Side-chain changes in a minibinder against a YdaT domain protein

The target is a bacterial toxin YdaT domain-containing protein, or possibly one domain of it. The site is a largely helical surface near the end of the chain, rich in methionine, leucine and valine, with several charged residues among them.

Target sequence: MQPLTYQQTSGFSPTAVINRSQTKQAPGHEKIRDAVRAWSAADNQDVVAALIVNEYREQGGGTIDFPDDVSRARQKLFRFLDNKFDSEKYRNNVRELTPAILAVLPLDYRGHLVEQDSFMARLAEMEKELSEAKQAVILNAPRHQKLKEMSEGIVSMFRVDPDLAGPLMAMVTTMLGAI

The starting design is a helical minibinder of 94 residues: SKKALRKSLLELFIEMMDLLSPVEGAEGLNILRKNPEVQEGIANQERIPSLEIFVDFLEQYLEKHKDEDSEMVQNVRKARKSAKKSLKEARAAQ

Co-folded model of the target and the binder:
Amino acid sequence: MQPLTYQQTSGFSPTAVINRSQTKQAPGHEKIRDAVRAWSAADNQDVVAALIVNEYREQGGGTIDFPDDVSRARQKLFRFLDNKFDSEKYRNNVRELTPAILAVLPLDYRGHLVEQDSFMARLAEMEKELSEAKQAVILNAPRHQKLKEMSEGIVSMFRVDPDLAGPLMAMVTTMLGAI
Amino acid sequence: SKKALRKSLLELFIEMMDLLSPVEGAEGLNILRKNPEVQEGIANQERIPSLEIFVDFLEQYLEKHKDEDSEMVQNVRKARKSAKKSLKEARAAQ
Repeated sequence: MQPLTYQQTSGFSPTAVINRSQTKQAPGHEKIRDAVRAWSAADNQDVVAALIVNEYREQGGGTIDFPDDVSRARQKLFRFLDNKFDSEKYRNNVRELTPAILAVLPLDYRGHLVEQDSFMARLAEMEKELSEAKQAVILNAPRHQKLKEMSEGIVSMFRVDPDLAGPLMAMVTTMLGAI
Repeated sequence: SKKALRKSLLELFIEMMDLLSPVEGAEGLNILRKNPEVQEGIANQERIPSLEIFVDFLEQYLEKHKDEDSEMVQNVRKARKSAKKSLKEARAAQ
């Protein structure tokens, strides 16, 4: 069996190209609100507002005139984020603020920018793939099918939690190294 | 929580690996090494967090198999010792 040697030179990560070229839909208003709210709950609302407003101004500003007073700027910012009356103007204001928010939002809160449906879809796909992998092994499916389903099951774990790629591969290597 | 999810994923992973023969496992590893998503995950990993997860995985495996003294368990113990040393060195270099 020699399938591994023919793909050897393309071990380059195609996702490195993806990372450079990715265009991303701007996160929706609600996701921006939730991220900023989570950040401000763990920190200080005035500090969060000051960081966002300062960055908005550094990027050249726009149509929004923030007061110099931090407390008033905070109140204005969170009115736009909350958008209790579903105003198109406030949606446009948040859209205008989004580049500044993304520039200063700590990494710990960027999970709010991922679609909730997308995460639940990845979890559901993972459970499906793992069930298929278990069935293939337990039912002693043909070797090719077992390996295909096992590989897809492990990859599905990486899609749910990408930080597992290294640790899981190291674990597989350790367990198989005894052979 | 993220920690609870990782524990559940490891338990499922160990169950799957325990069902495979060594030959099937070795062939599966080669398939995974060539998978572009796996390669990307490894290229993007941060060393200290990855070592912490790996040590936690090794410890969970050893707890599940603590009454066993197979060659695999001995290799996992060696890997844990090596991974803990690497983690200590990486933290000291910070």

Every structure and binding outcome here comes from computation, and none has been measured. Each round mutates the parent, meaning the best design so far, and mutated residues always belong to the binder.

1. The Asn30 to Asp form of the binder is predicted to grip the target about as tightly as the parent. Neither side chain makes steady contact from this position in helix 2, so the new negative charge probably has little to act on. The parent is kept.

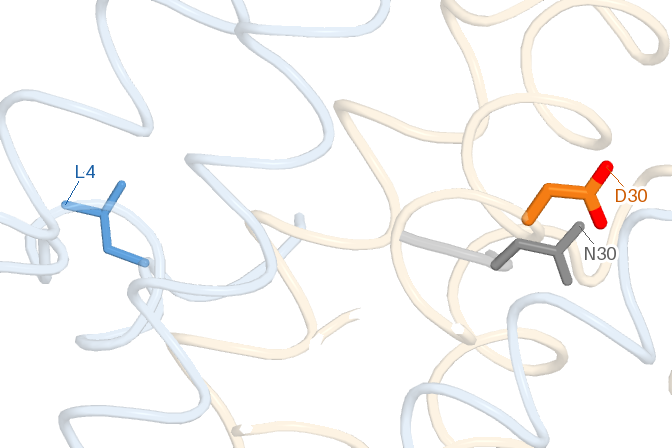
Asn30 to Asp, with the old side chain in gray, the new one in orange and target Leu4 in blue. Each close-up shows one of several predicted models, with close polar atoms joined by dashes; only those that persist from model to model count as bonds in the text.

2. The variant with Glu27 to Asp and Arg33 to Phe looks, as modelled, neither better nor worse than the parent, which stays. In helix 2, the shorter aspartate gives up a salt bridge to target Arg143 and packing against Leu147. Phenylalanine settles on target Met169, which arginine only grazes. These effects may offset each other, although a shift in the binder's placement complicates the comparison.

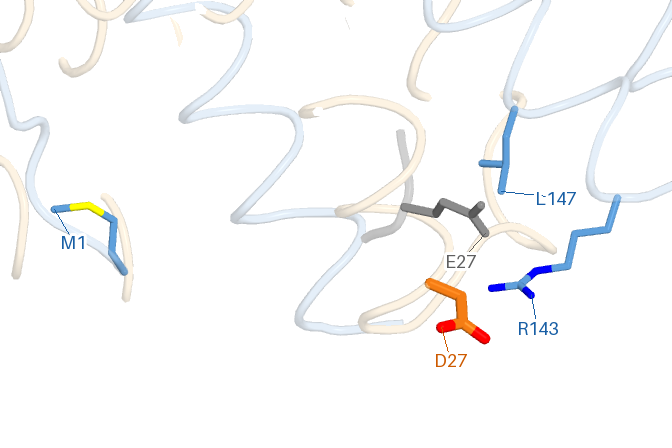
Glu27 to Asp, with target Arg143 and Leu147.

3. Glu15 to Gln with Leu58 to Thr is predicted to be binding-neutral, and neither is retained. Uncharged glutamine in helix 1 loses the salt bridge to target Lys134, while the small threonine in helix 4 scarcely reaches target Met171. The contacts do not explain why these losses cost so little.

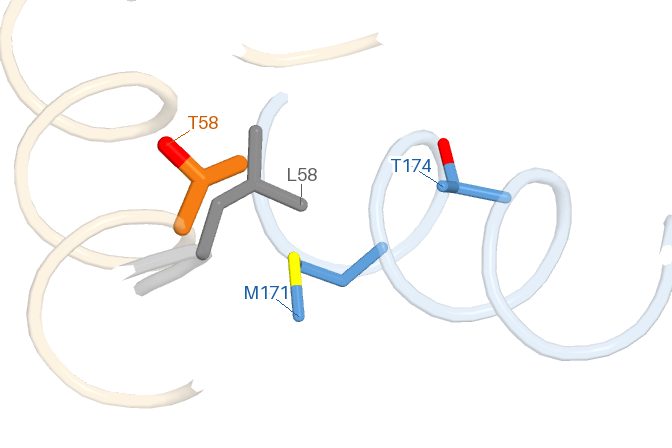
Leu58 to Thr, with target Met171 and Thr174.

4. According to the prediction, the Arg6 to His variant binds much as the parent does. Arginine in helix 1 forms salt bridges with target Asp161 and Asp163. Histidine instead hydrogen-bonds to Asp161 and still rests against target Leu164, which may be compensation enough. Arg6 stays.

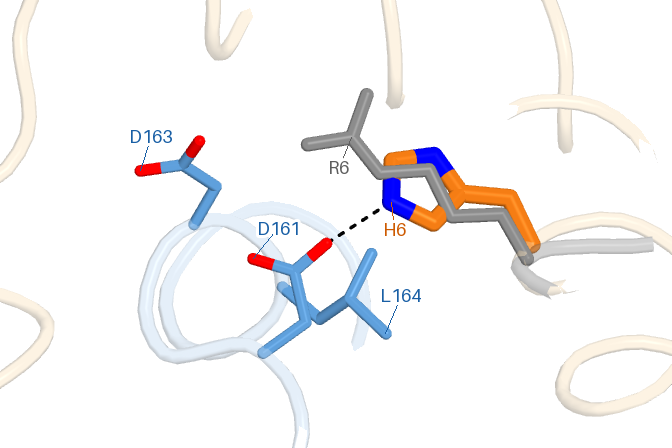
Arg6 to His, with target Asp161, Asp163 and Leu164.

5. The binder is altered by Gly28 to Leu, and its predicted grip tightens. Lacking a side chain, glycine in helix 2 only skims target Leu147 and Ser151, whereas leucine lies against target Met150, Ser151 and Ile154. It probably fills a mostly nonpolar gap, and it may also steady the helix. This variant becomes the parent.

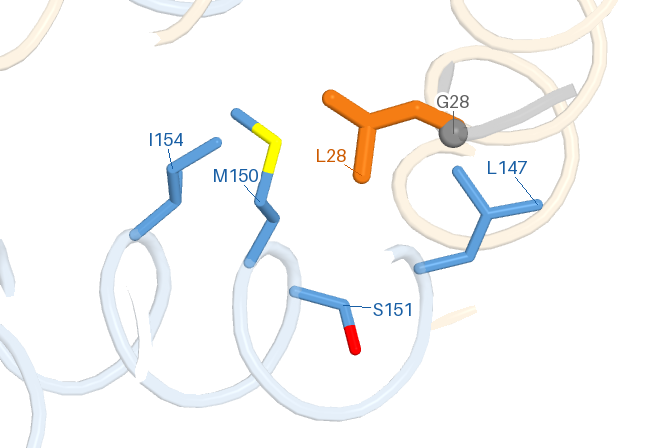
Gly28 to Leu, with target Leu147, Met150, Ser151 and Ile154.

6. The form with Ala26 to Tyr and Val38 to Phe is expected to hold the target about as tightly as the parent. Position 26 in helix 2 merely brushes target Leu176 with either residue. In helix 3, phenylalanine keeps valine's contacts with target Phe158 and Met169 and adds Ile154 and Ala165. The broader contact brings no evident benefit, and both mutations are set aside.

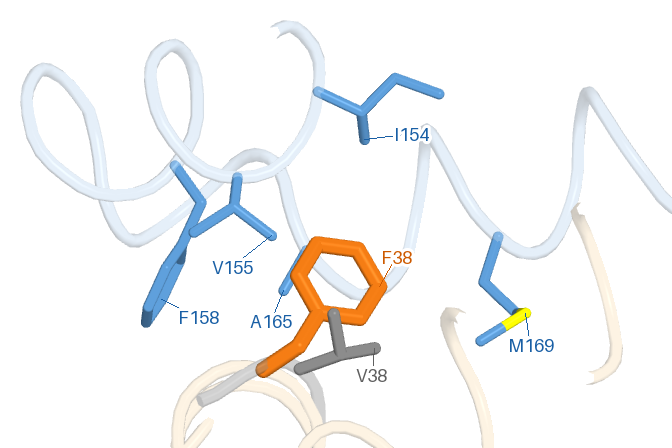
Val38 to Phe, with target Ile154, Phe158, Ala165 and Met169.

7. The variant with Glu37 to Thr and Tyr61 to Leu looks level with the parent in the prediction and is not adopted. Threonine in helix 3 stays against target Val155 but loses the salt bridge to Arg159. Leucine in helix 4 meets target Met171 and Met175 as tyrosine does, suggesting that this contact needs no aromatic ring.

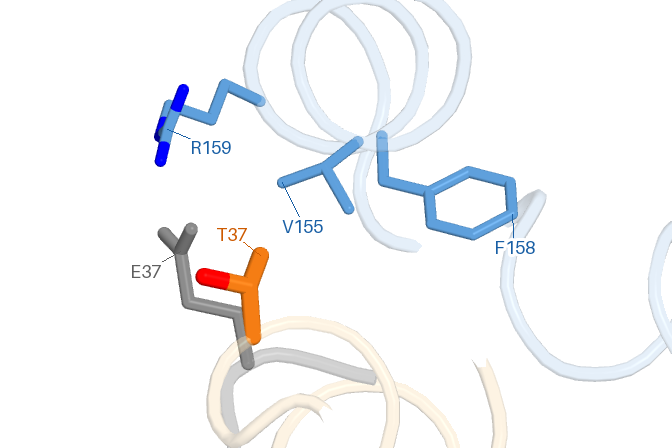
Glu37 to Thr, with the old binder overlaid on the new pose and target Val155, Phe158 and Arg159 drawn.

8. Leu12 to Lys with Gly25 to Leu is a predicted gain for binding. Lysine in helix 1 keeps the contact with target Leu130, exchanges Lys134 for Met126 and forms a salt bridge with target Glu127. Its long carbon chain and charged tip suit a nonpolar patch beside an acid. In helix 2, leucine packs against target Leu176, which glycine hardly reaches. Either mutation could be responsible, and both pass into the new parent.

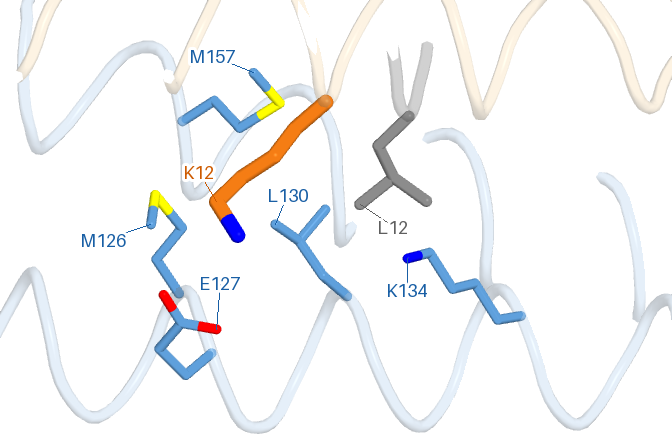
Leu12 to Lys, with target Met126, Glu127, Leu130 and Lys134.

9. According to the prediction, the variant with Met16 to Trp and Met72 to Ala binds worse than the parent. Tryptophan in helix 1 retains target Leu130, Met150 and Ile154 and adds Ala133, Gly153 and Met157, but binder Lys12 loses its hold on target Met126 and Glu127. Alanine in helix 5 all but loses target Met175. Crowding by the large ring, the missing methionine, or both may be the cause, and the pair is discarded.

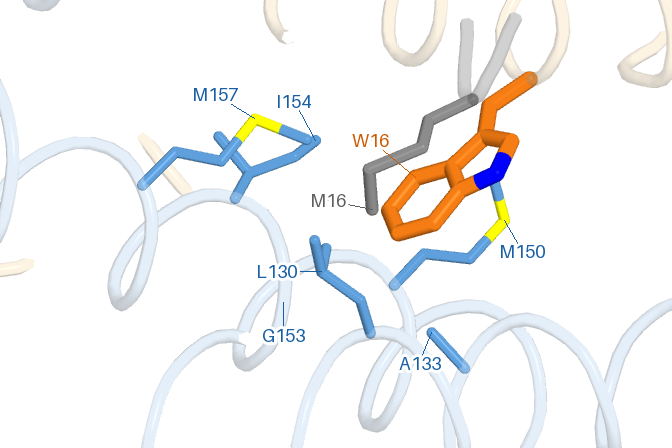
Met16 to Trp, with target Leu130, Ala133, Met150, Gly153, Ile154 and Met157.

10. The binder is altered by Leu9 to Val and Ile31 to Asn, and its modelled grip loosens. Valine in helix 1 still meets target Met126, Met157 and Leu164, and position 31 in helix 2 still grazes target Leu147 and Ser151, so the contacts offer no explanation. Both new residues favor helices less than those they replace, which might contribute. The parent stands.

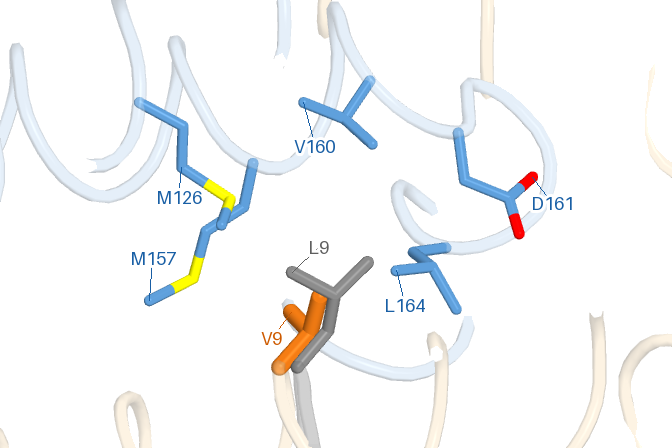
Leu9 to Val, with target Met126, Met157 and Leu164.

11. The Ile42 to Trp form is computed to grip the target about as firmly as the parent. From helix 3, tryptophan keeps isoleucine's contact with target Met169 and extends to target Thr5 and Gly166. There seems to be room for the ring but little reward for it, and Ile42 stays.

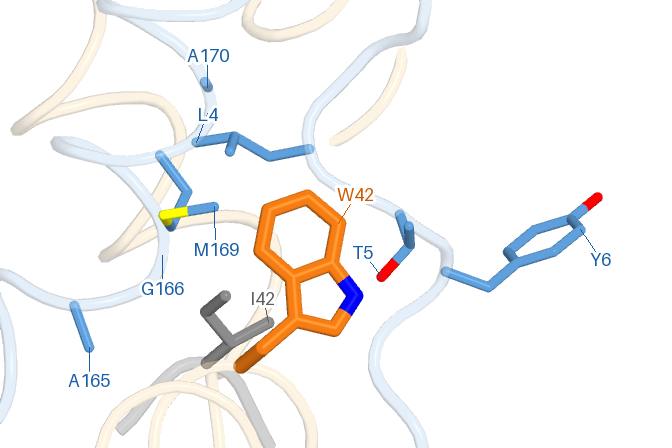
Ile42 to Trp, with target Thr5, Gly166 and Met169.

12. The variant with Leu10 to Arg and Tyr61 to His looks no stronger or weaker in the model, and the parent remains. Arginine in helix 1 gives up only a glancing contact with target Leu164. Histidine in helix 4 keeps target Met171 but loses Met175, perhaps tolerably because other binder residues also cover that methionine.

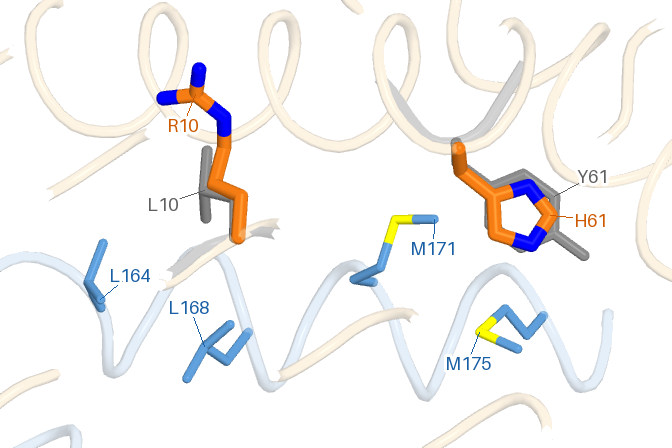
Tyr61 to His and Leu10 to Arg, with target Leu164, Leu168, Met171 and Met175.

13. Leu5 to Arg with Phe54 to Ser is a computed gain for binding, and both are carried forward. Arginine in helix 1 leans on target Phe119 as leucine does, while serine in helix 4 keeps target Met171 and loses Ala170. Other contacts rearrange: binder Leu9, Leu10 and Met16 gain target Asp161, Leu168 and Lys134, respectively, while binder Tyr61 and Val76 leave target Met171. Removing the ring may let the helices settle differently, but neither mutation can be credited alone.

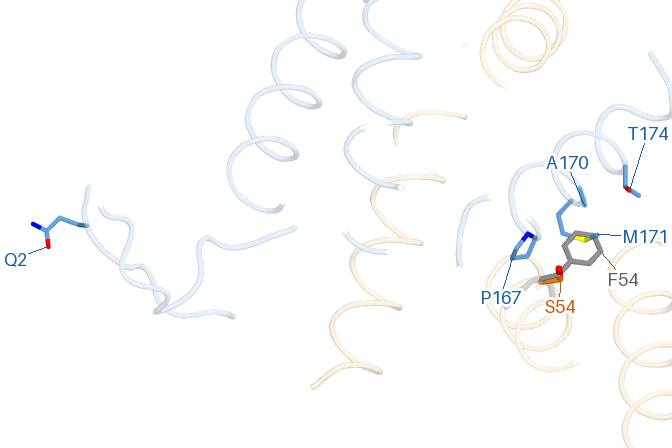
Phe54 to Ser, with target Pro167, Ala170 and Met171.

14. By prediction, the variant with Pro22 to Ile and Glu37 to Lys binds about as well as the parent, which is kept. Position 22 in helix 2 remains at the fringe, near target Leu176. Lysine in helix 3 trades the salt bridge with target Arg159 for packing against Val155. As in round 7, that bridge appears dispensable.

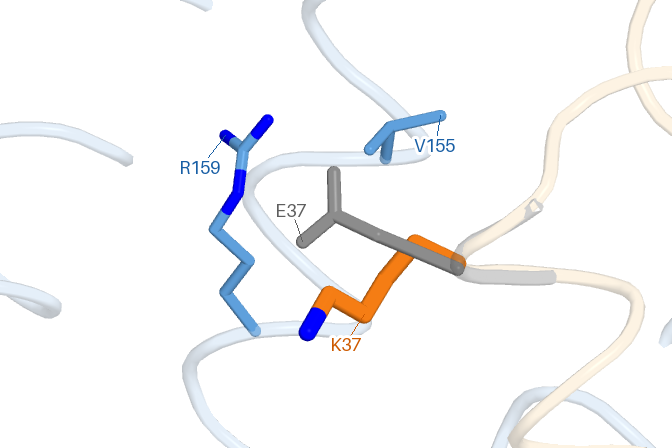
Glu37 to Lys, with target Val155 and Arg159.

15. The binder is altered by Met17 to Leu and Asn75 to Met, and its expected grip stays much as it was. Leucine in helix 1 keeps target Val172 but loses Met175, and methionine in helix 5 gives up asparagine's packing and backbone hydrogen bond with that same Met175. New contacts from binder Leu9 to target Met157 and binder Leu28 to target Ile154 may compensate. Neither mutation is retained.

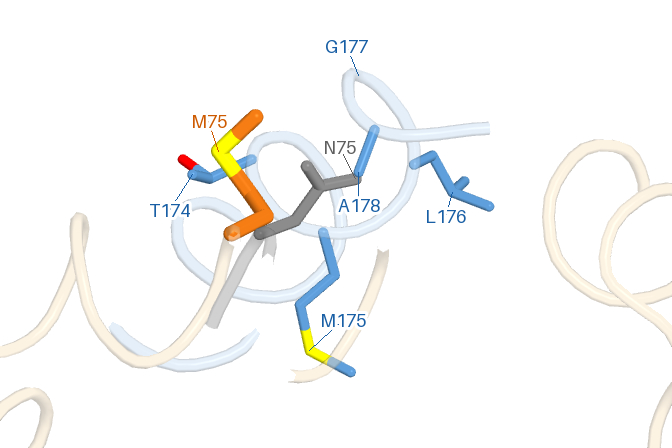
Asn75 to Met, with target Thr174, Met175 and Gly177.

16. The form with Glu11 to Lys and Ser54 to Gln is predicted to grip about as tightly as the parent and is set aside. Position 11 in helix 1 has no lasting target contact with either charge. Glutamine in helix 4 reaches target Pro167 as well as Met171, while binder Glu15 loses its bridge to target Lys134. Position 54 therefore seems not to require serine specifically.

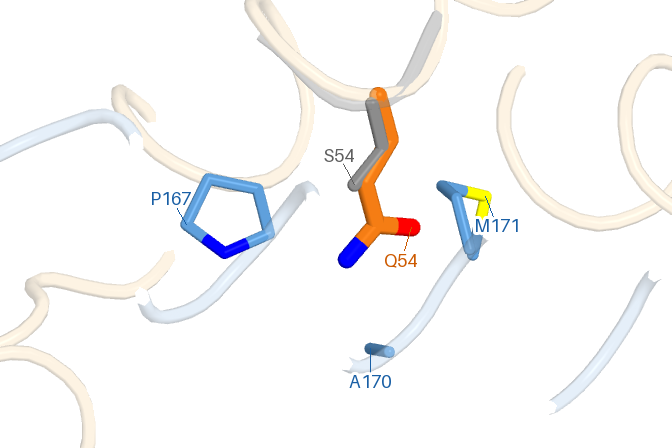
Ser54 to Gln, with target Pro167, Ala170 and Met171.

17. The Leu25 to Phe variant looks, as computed, like neither a better nor a worse binder than the parent. Both side chains reach from helix 2 to target Val172 and Leu176, and the ring adds Ile154. Leucine probably covers this nonpolar patch well enough already, and it stays.

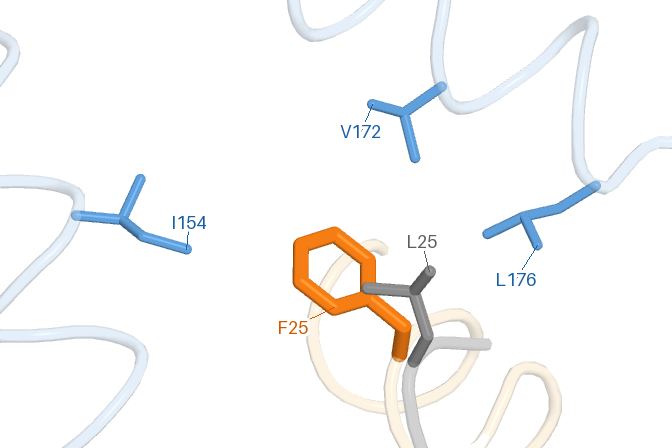
Leu25 to Phe, with target Ile154, Val172 and Leu176.

18. According to the prediction, the variant with Arg33 to Asn and Ser54 to Pro binds worse than the parent and is dropped. Asparagine in helix 2 replaces a hydrogen bond to target Thr173 with packing against Met169. Proline keeps target Met171 and adds Pro167, but binder Ile42, Gln45 and Ser50 lose target Met169, Gly166 and Pro167, respectively. Lacking a backbone amide hydrogen, proline may distort helix 4. The tolerated replacement of Arg33 in round 2 fits this reading without proving it.

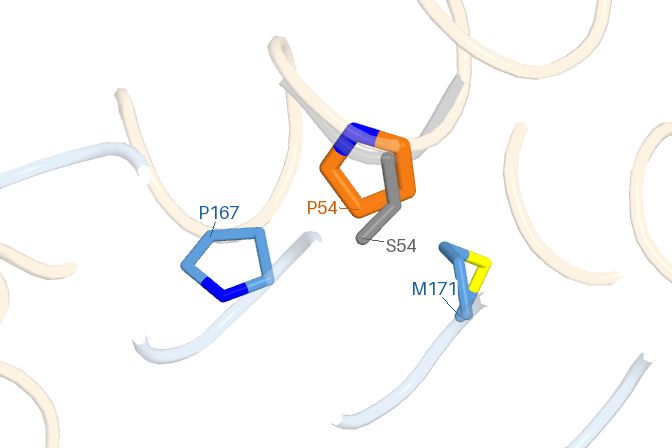
Ser54 to Pro, with target Pro167 and Met171.

The best design overall is the parent from round 13, which is predicted to bind far better than the start. It carries Leu5 to Arg, Leu12 to Lys, Gly25 to Leu, Gly28 to Leu and Phe54 to Ser.

Final sequence: SKKARRKSLLEKFIEMMDLLSPVELAELLNILRKNPEVQEGIANQERIPSLEISVDFLEQYLEKHKDEDSEMVQNVRKARKSAKKSLKEARAAQ

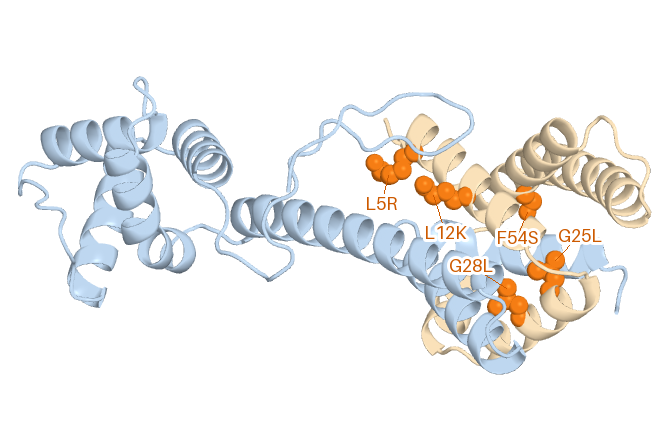
The final complex, with the target in pale blue, the binder in pale orange and side chains that differ from the start as orange spheres.

The predictions favor a binder that covers this target's helices with nonpolar side chains. In helix 1, Leu9, Phe13, Met16 and Met17 cover a surface that includes target Met126, Leu130, Ile154, Leu168 and Val172. Helix 2 does better with leucine than glycine at position 28, against target Met150 and Ser151, the only gain traced to a single mutation. Leucine or phenylalanine suits position 25, beside target Leu176. Binder Leu29, Leu32, Val38 and Ile42 surround target Met169, while binder Phe57, Leu58, Tyr61 and Met72 gather around target Met175.

Around this core, the favored designs have lysine at binder position 12, facing target Glu127, arginine at 5, and polar serine or glutamine at 54. The salt bridges from binder positions 6, 15, 27 and 37 each appear replaceable, and larger rings at 38 or 42 bring no evident gain. The predictions disfavor tryptophan at 16 with alanine at 72, valine at 9 with asparagine at 31, and asparagine at 33 with proline at 54, each judged only as a pair.